The starting design is a 67-residue helical minibinder that rests its first two helices against a DUF6950 domain-containing protein from Sphingomonadales. All structures and changes in binding described here are computed from modelled interfaces, not measured.

Target sequence: MTRHHDWETRLGAYLRECRDVPFAWGKHDCCTFVGGAVLAMTGVDHIAAFRGHYRTARGAARALRRFGRGTLVKTVTSKAKPIKVALAQRGDVVLVDDGQGGEAVAIVLGAFAVGVGAHGDQEGLIKIERAAWRRAWRVN

Starting binder: SEAEEQARRTRALLARMERVLREEGGEMSPEDLRRLKDLYFHLQDAFEFGDESPEELIRQSEEFLRQ

Predicted structure:
């Protein structure tokens, strides 16, 4: 068992806390946002080693090599079970196209997912439609 | 303004629903619990990410909580 019995309200509170948080690599970016959501739902901080250890996009890539499995996909797969995108449910993690040839992660809410913009160029949490979801992982 | 007033009411309603889920959820019937969670998810999503007024969800949520 990994999700708290009241994970639904914990996720809700976390999303409200993030509403006005400004983008900052290593503190509030697509990965730390998703890691924080999983922490809120489960009590497990999969990105503890990453927090505060990078301040740029290149630094994030180095952090994936240093503290992760080299890529975003491999790092998330090492921590959560892959599932079909069609099976993703509220609280699960999805990999999405960032619209610029790169990738990002987001949290599923239902008909859409939410995340922090991959490049820090969008205010607040952004809605990400199912058409952009490429991979999914179950958060237990 | 009307928008600010609605936002304050919605935040209060979400907080109330959260308290009920935390404190009374274990004592609710499975059907009532499922309905409350559904209203909570839709209201929160509409409030934080929706392009439309959450007014109908507010009414439904208030009606549910009165029971």
């Amino acid at each position: 068992m990994t999700r708290h019995h009241d994970w639904e309200t914990r996720l809700g509170a976390y999303l409200r806390e993030c509403r006005d948080v400004p983008f900052a690599w290593g503190k509030h970016d697509c990965c730390t946002f998703v890691g924080g959501a999983v922490l809120a739902m489960t009590g497990v901080d999969h990105i503890a080693a990453f927090r505060g250890h990078y301040r740029t996009a290149r630094g994030a890539a180095r952090a994936l090599r240093r503290f992760g499995r080299g890529t975003l996909v491999k790092t998330v797969t090492s921590k959560a079970k892959p599932i079909k995108v069609a099976l993703a449910q509220r609280g699960d993690v999805v990999l999405v196209d960032d619209g610029q040839g790169g990738e990002a992660v987001a949290i599923v809410l239902g008909a859409f997912a939410v995340g922090v913009g991959a490049h820090g160029d969008q205010e607040g949490l952004i809605k990400i439609e199912r058409a952009a979801w490429r991979r999914a992982w179950r958060v237990n | 303004s009307e928008a600010e007033e609605q936002a304050r009411r919605t935040r209060a309603l979400l907080a109330r629903m959260e308290r009920v889920l935390r404190e009374e959820g274990g004592e609710m019937s499975p059907e009532d619990l499922r309905r409350l969670k559904d209203l909570y998810f839709h209201l929160q999503d509409a409030f934080e990410f929706g392009d439309e007024s959450p007014e109908e969800l507010i009414r439904q949520s208030e009606e549910f909580l009165r029971q």

On binder helix 1, E18 and L21 lie against target T9, and E18 forms a salt bridge with target R16. Helix 2 supplies most of the interface. Its K37, D45 and E48 pair with the target's E8, R90 and R19, respectively, while its F49 settles into a largely hydrophobic patch around target L109 and V114. Each round mutates the parent sequence, meaning the best design so far.

## Round 1: F47G

What happens when binder F47 loses its side chain through F47G? Predicted affinity falls. The ring only grazes target R19, yet without it the binder cannot be placed reliably. Glycine's flexibility may weaken helix 2, or the ring may matter more than its light contact suggests.

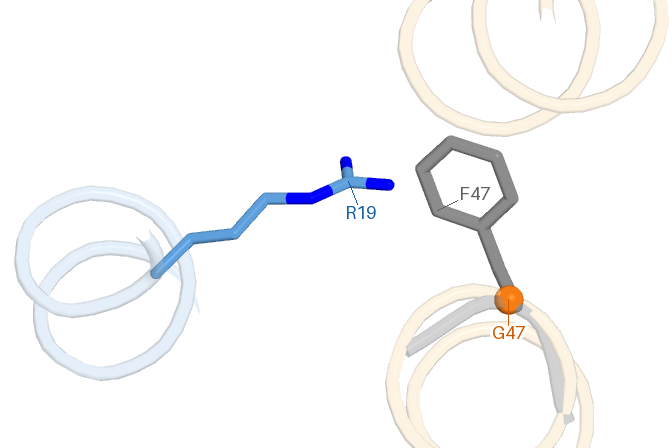
F47G is shown near target R19, with the old side chain gray, the new one orange and target residues blue. These views use one predicted model apiece and draw its polar contacts as dashes; some don't hold up in repeat predictions, and the text doesn't count them.

## Round 2: F41K and F49V

How does the design respond to F41K with F49V? It is a poorer predicted binder, with no dependable pose. In the parent sequence, F41 leans on target E8 and R90, and F49 covers the hydrophobic patch. Lysine might repel target R90 and valine might underfill the patch, but their effects cannot be separated.

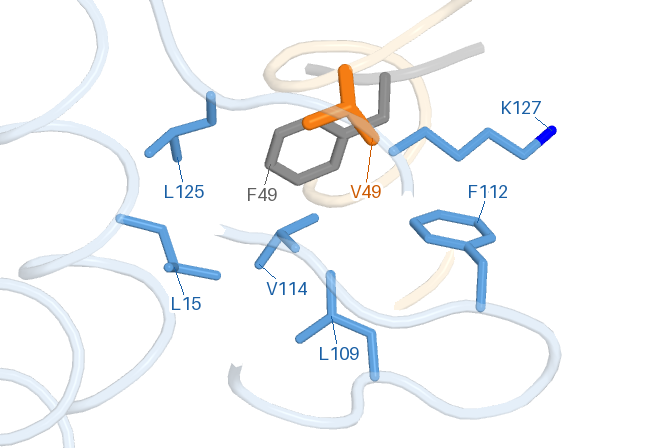
F49V is shown among target L15, L109, F112, V114, L125 and K127.

## Round 3: R22E and Q44L

What do R22E and Q44L do together? They are predicted to destabilize the complex. Binder R22 only brushes target D6 and T9, whereas binder Q44 hydrogen-bonds to the backbone of target G12. A leucine side chain cannot make that bond, a possible cause, although the mutant's placement is too uncertain to check.

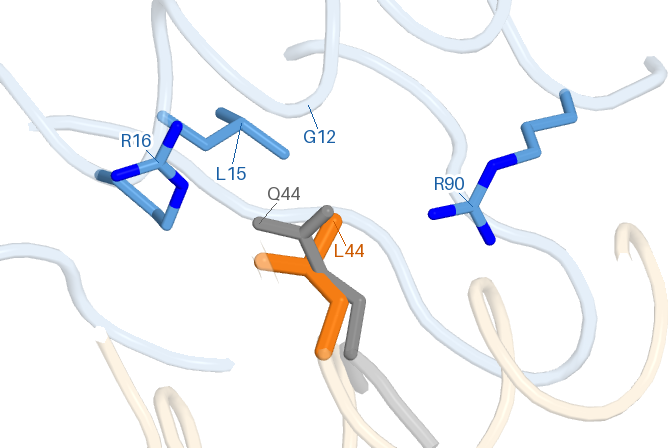
Q44L appears with target G12, L15, R16 and R90.

## Round 4: E48L and L57V

Where do E48L and L57V take the design? Predicted affinity rises sharply, and both mutations enter the parent sequence. Binder position 48 trades a salt bridge with target R19 for packing against target L15. Binder L14 and F47 also come to rest on target R16, and F47 gains a backbone hydrogen bond to target R19.

Position 57, on helix 3, has no lasting target contact before or after. That makes L48 the likelier contributor, perhaps because covering nonpolar surface seats the helix better than an ion pair does, but neither mutation is tested alone.

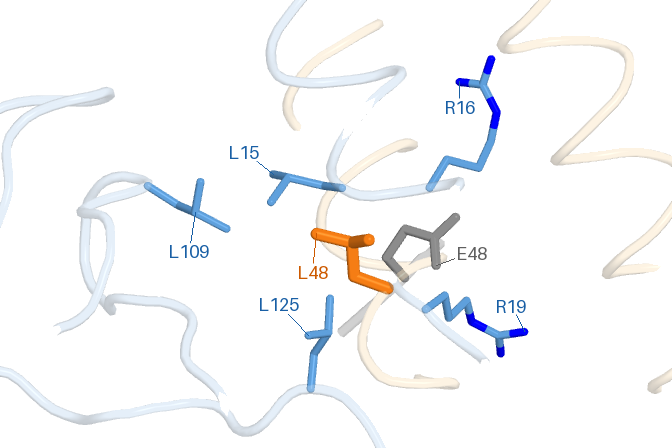
E48L is shown with target L15, R16, R19, L109 and L125.

## Round 5: E18I and D45N

What follows when E18I and D45N remove two negative charges? Predicted affinity falls steeply, and no trustworthy pose emerges. Binder E18 pairs with target R16, and binder D45 with target R90. Neutral side chains cannot keep these salt bridges, which suggests that at least one is important.

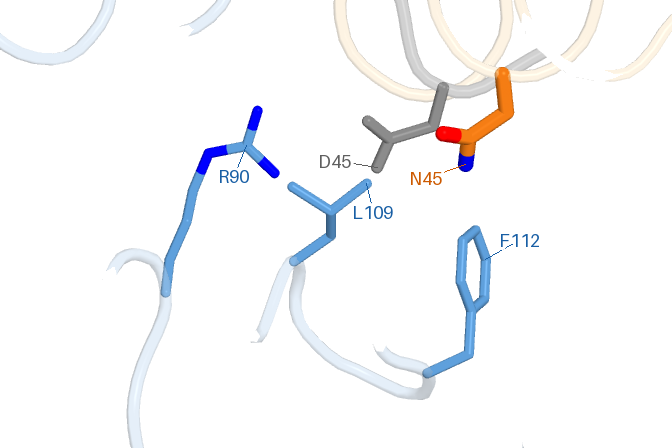
D45N appears beside target R90, L109 and F112.

## Round 6: F41Y and L48D

How does F41Y fare alongside L48D? The mutant is a much poorer predicted binder, and its position on the target is unresolved. Aspartate puts a charge where leucine meets target L15, probably a costly place to shed water. Tyrosine's added hydroxyl could also disturb the ring's fit against target E8 and R90.

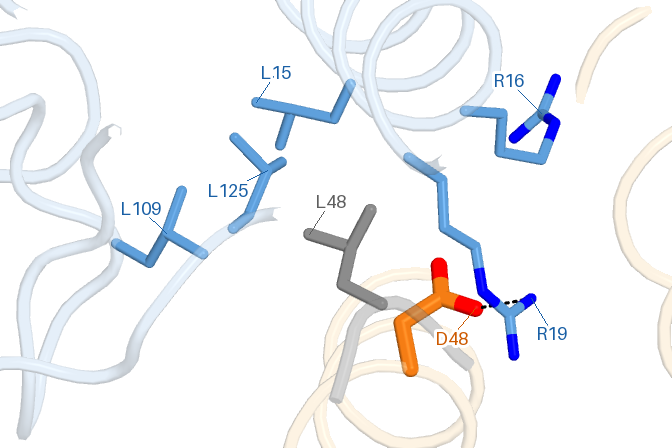
L48D is drawn with target L15, R16, R19, L109 and L125.

## Round 7: Y40S and F49V

What is the effect of Y40S with F49V? The pair is predicted to destabilize the complex greatly. Serine loses the tyrosine's packing on target T9. Valine still reaches target F112 and K127 but gives up L109, V114 and I126. Binder L14 and E18 also lose their packing on target R16 and T9, respectively, so the smaller side chains may loosen both helices' hold.

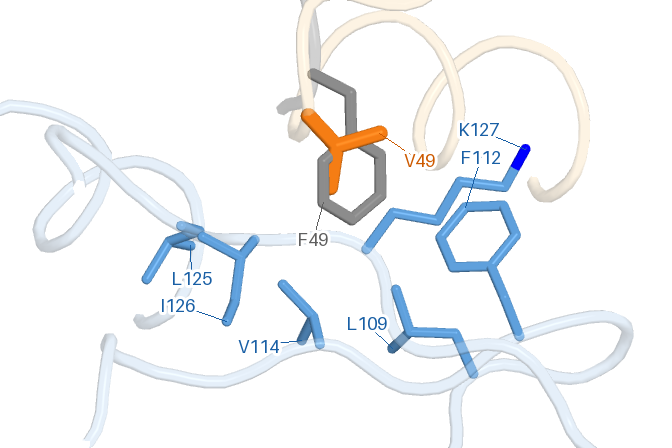
F49V is drawn with target L109, F112, V114, L125, I126 and K127.

## Round 8: I58K

Does I58K, on binder helix 3, change anything? Predicted affinity rises, and K58 is carried forward. Neither side chain makes steady contact with the target, so the contacts do not explain the gain. Lysine may simply suit this part of the binder's own helix better.

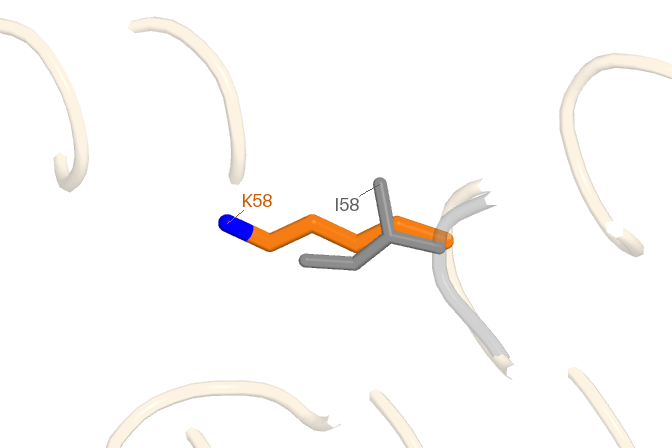
I58K is shown with no target residue near enough to draw.

## Round 9: K37Y and D45M

What comes of combining K37Y and D45M? The result is a poorer predicted binder. Salt bridges to target E8 and R90 give way to packing, with tyrosine on target E8 and methionine on target F112 and K127. More packing appears elsewhere, but binder Q44 loses a hydrogen bond to target R16, and binder F49 leaves target L109. The new contacts apparently do not repay these losses.

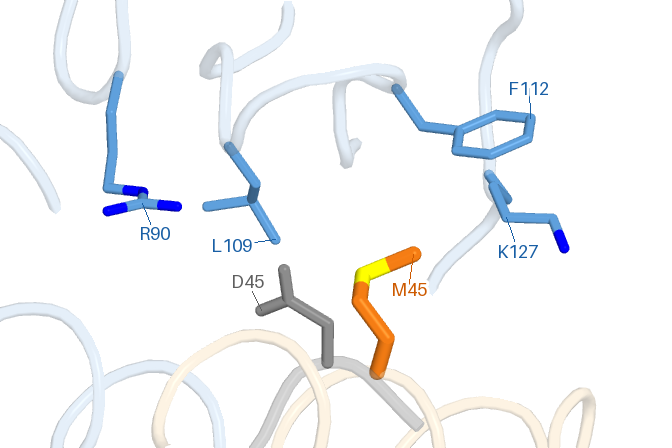
D45M appears with target R90, L109, F112 and K127.

## Round 10: L48E and E52G

What if L48E restores the original glutamate while E52G alters a binder loop? Predicted affinity drops a long way. Position 48 regains its salt bridge with target R19 but stops packing on target L15 and R16, and binder L14 also parts from R16. Position 52 has no steady target contact in either form. This mirrors round 4 and strengthens the case for leucine, though the glycine may contribute.

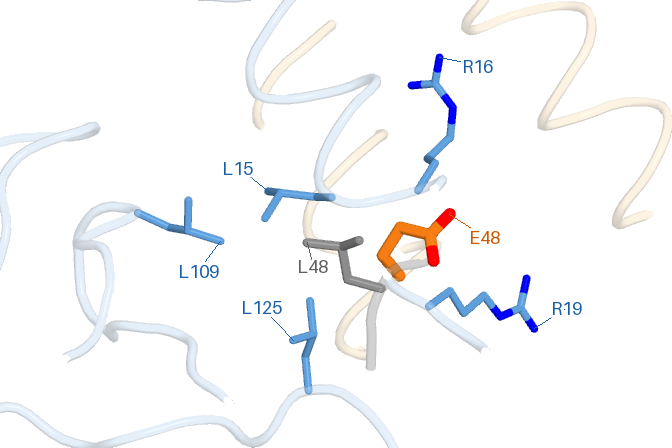
L48E is shown beside target L15, R16, R19, L109 and L125.

## Round 11: E18L and F49W

How does the complex take E18L with F49W? The mutations are predicted to destabilize it strongly, leaving no reliable arrangement to inspect. Leucine cannot keep the salt bridge to target R16, and tryptophan may be too bulky for the patch that phenylalanine occupies. Either could account for the loss.

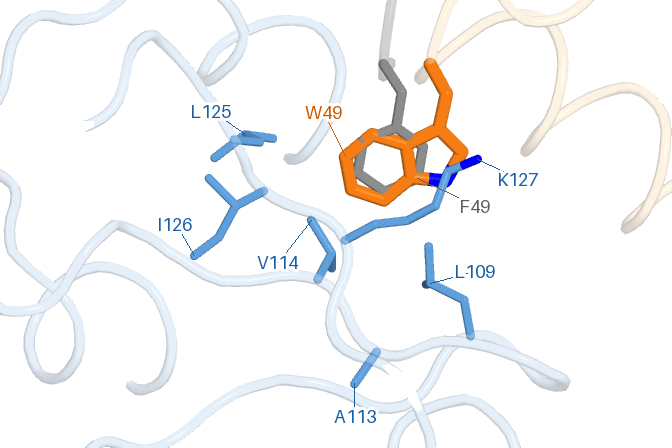
F49W is shown among target L109, A113, V114, L125, I126 and K127.

## Round 12: F47L and F49I

What happens when F47L and F49I replace two rings with branched side chains? Predicted affinity falls sharply, and the binder shifts on the target. Its L47 only skims target R19, lacking the earlier packing and backbone hydrogen bond. Its I49 meets target F112 and K127, as valine does in round 7, and misses the rest of the patch. Binder L48 picks up contacts with target R19 and L125, but hydrophobicity alone seems unable to replace the rings' shape.

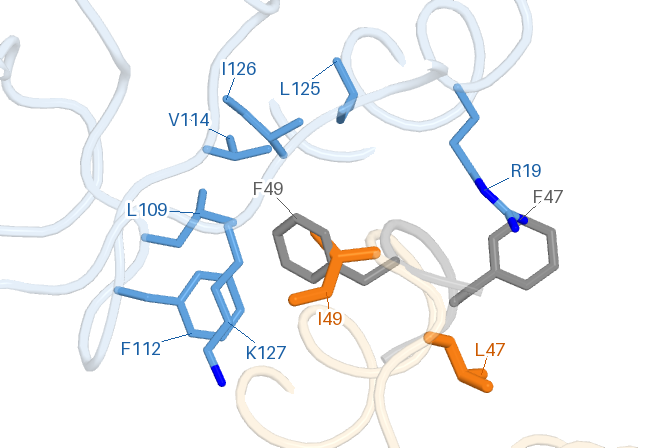
F47L and F49I appear with target R19, L109, F112, V114, L125, I126 and K127.

## Round 13: E18D and P54I

What do E18D and P54I bring? They are predicted to stabilize the complex, and both join the parent sequence. The shorter aspartate keeps the packing on target T9 and the salt bridge with target R16. Binder Y40 now hydrogen-bonds to that arginine, and binder R11 exchanges a like-charge approach to it for a hydrogen bond to its backbone.

A better polar network around target R16 may explain the gain. Position 54 makes no steady target contact, but replacing proline could also help helix 3, so the credit stays open.

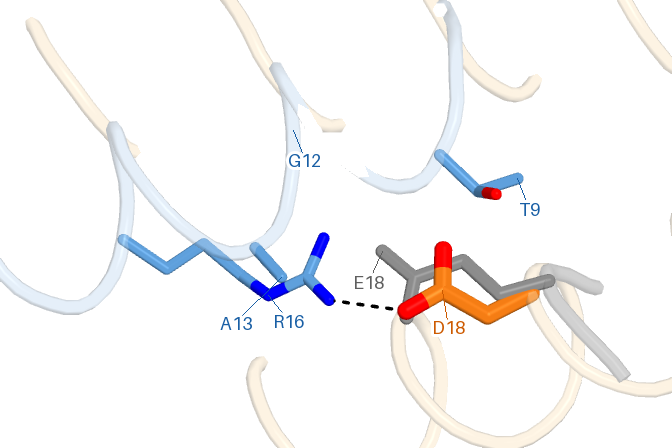
E18D is drawn with target T9, G12, A13 and R16.

## Round 14: D18Q and E55S

How do D18Q and E55S affect the design? Predicted affinity falls. Glutamine still touches target T9, but its link to target R16 is a hydrogen bond in place of a salt bridge. Binder position 55 has no persistent target contact either way, so the lost charge pairing is a plausible cause.

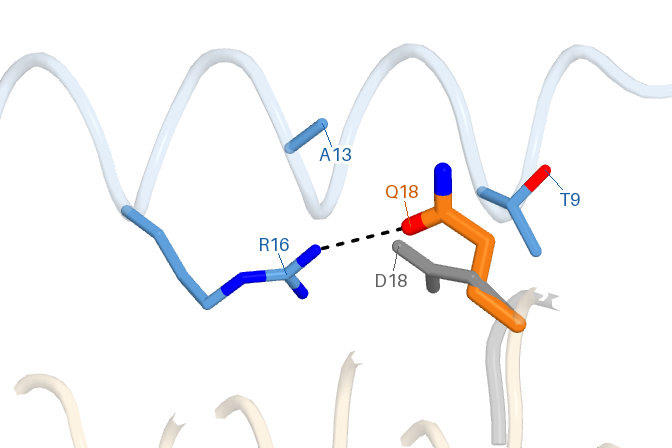
D18Q appears beside target T9, A13 and R16.

## Round 15: Y40M and F47E

What results from Y40M with F47E? This is a poorer predicted binder. Methionine scarcely reaches target T9 and loses the hydrogen bond to target R16. Glutamate, despite its complementary charge, only brushes target R16 and R19, where the ring had packed. Binder R11 also loses a salt bridge with target D20. These arginines seem better served by a broad aromatic surface at position 47.

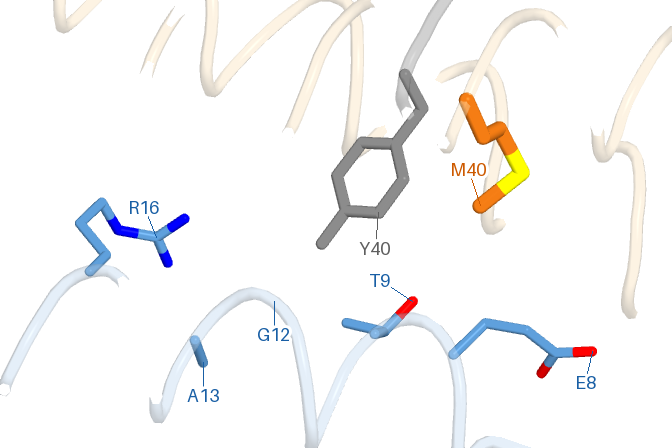
Y40M is shown with target E8, T9, G12, A13 and R16.

## Round 16: Q44D and D45Y

What if Q44D and D45Y move a negative charge one position along helix 2? Predicted affinity falls substantially. Binder D44 forms a salt bridge with target R16 but lacks glutamine's packing on target G12 and R16. Binder Y45 hydrogen-bonds to target K127, giving up the bridge to target R90 and contact with L109. The new ion pair appears not to compensate.

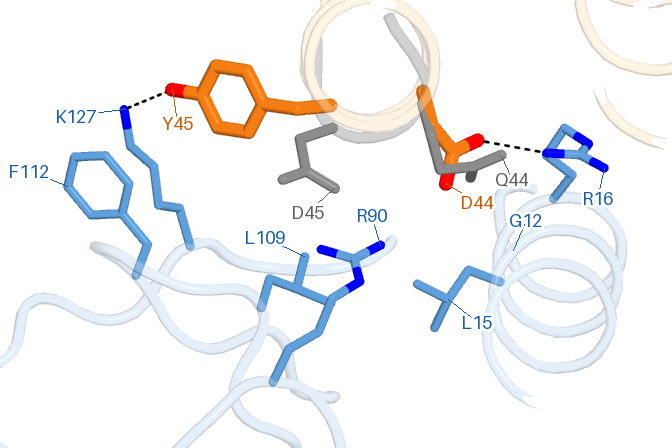
Q44D and D45Y are drawn with target G12, L15, R16, R90, L109, F112 and K127.

## Round 17: F41V and F49L

How do F41V and F49L compare with the parent sequence? They give a far poorer predicted binder that cannot be docked with confidence. The original rings lie against target E8 and R90 and against the hydrophobic patch, respectively. Smaller aliphatic side chains probably cover one or both surfaces less well.

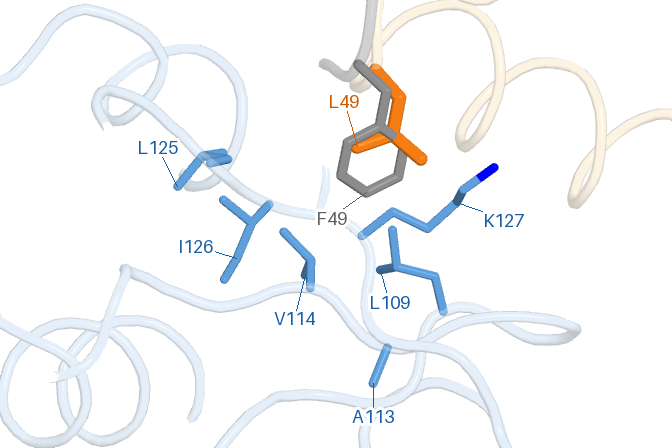
F49L appears among target L109, A113, V114, L125, I126 and K127.

## The resulting design

The best design comes from round 13 and carries E18D, E48L, P54I, L57V and I58K. It is a far better predicted binder than the start, with a confidently modelled interface.

Final binder: SEAEEQARRTRALLARMDRVLREEGGEMSPEDLRRLKDLYFHLQDAFLFGDESIEEVKRQSEEFLRQ

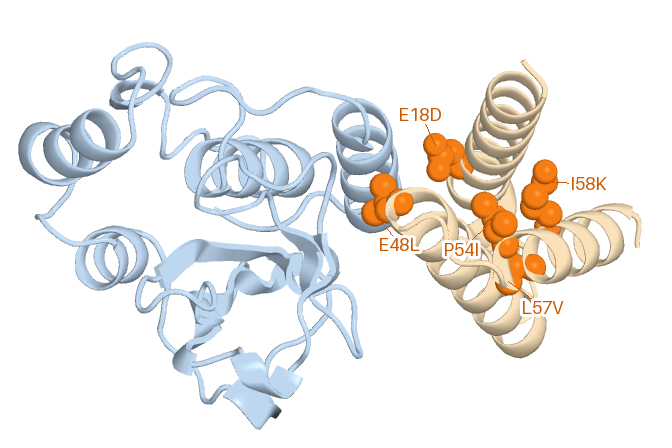
The whole final complex shows the target in pale blue and the binder in pale orange, with side chains that differ from the start as orange spheres.

## What this target wants

Most mutations come in pairs, so preferences at single positions are largely inferred. The predictions favor a hydrophobic end to binder helix 2: F47 against target R16 and R19, L48 against target L15, and F49 against target L109, V114, I126 and K127. Earlier in that helix, they favor keeping the rings of Y40, on target T9, and F41, on target E8 and R90.

Around this packing, they favor precisely placed polar groups. Target R16 takes an acid at binder position 18 and hydrogen bonds from binder Y40 and Q44. Binder D45 pairs with target R90, and binder K37 with target E8. Away from the interface, lysine is favored over isoleucine at binder position 58.

The predictions argue against an acid at binder position 48, neutral replacements at 18 or 45, losing the ring at 47, and either aliphatic residues or tryptophan at 49. They also discourage gaining a salt bridge at the expense of close packing.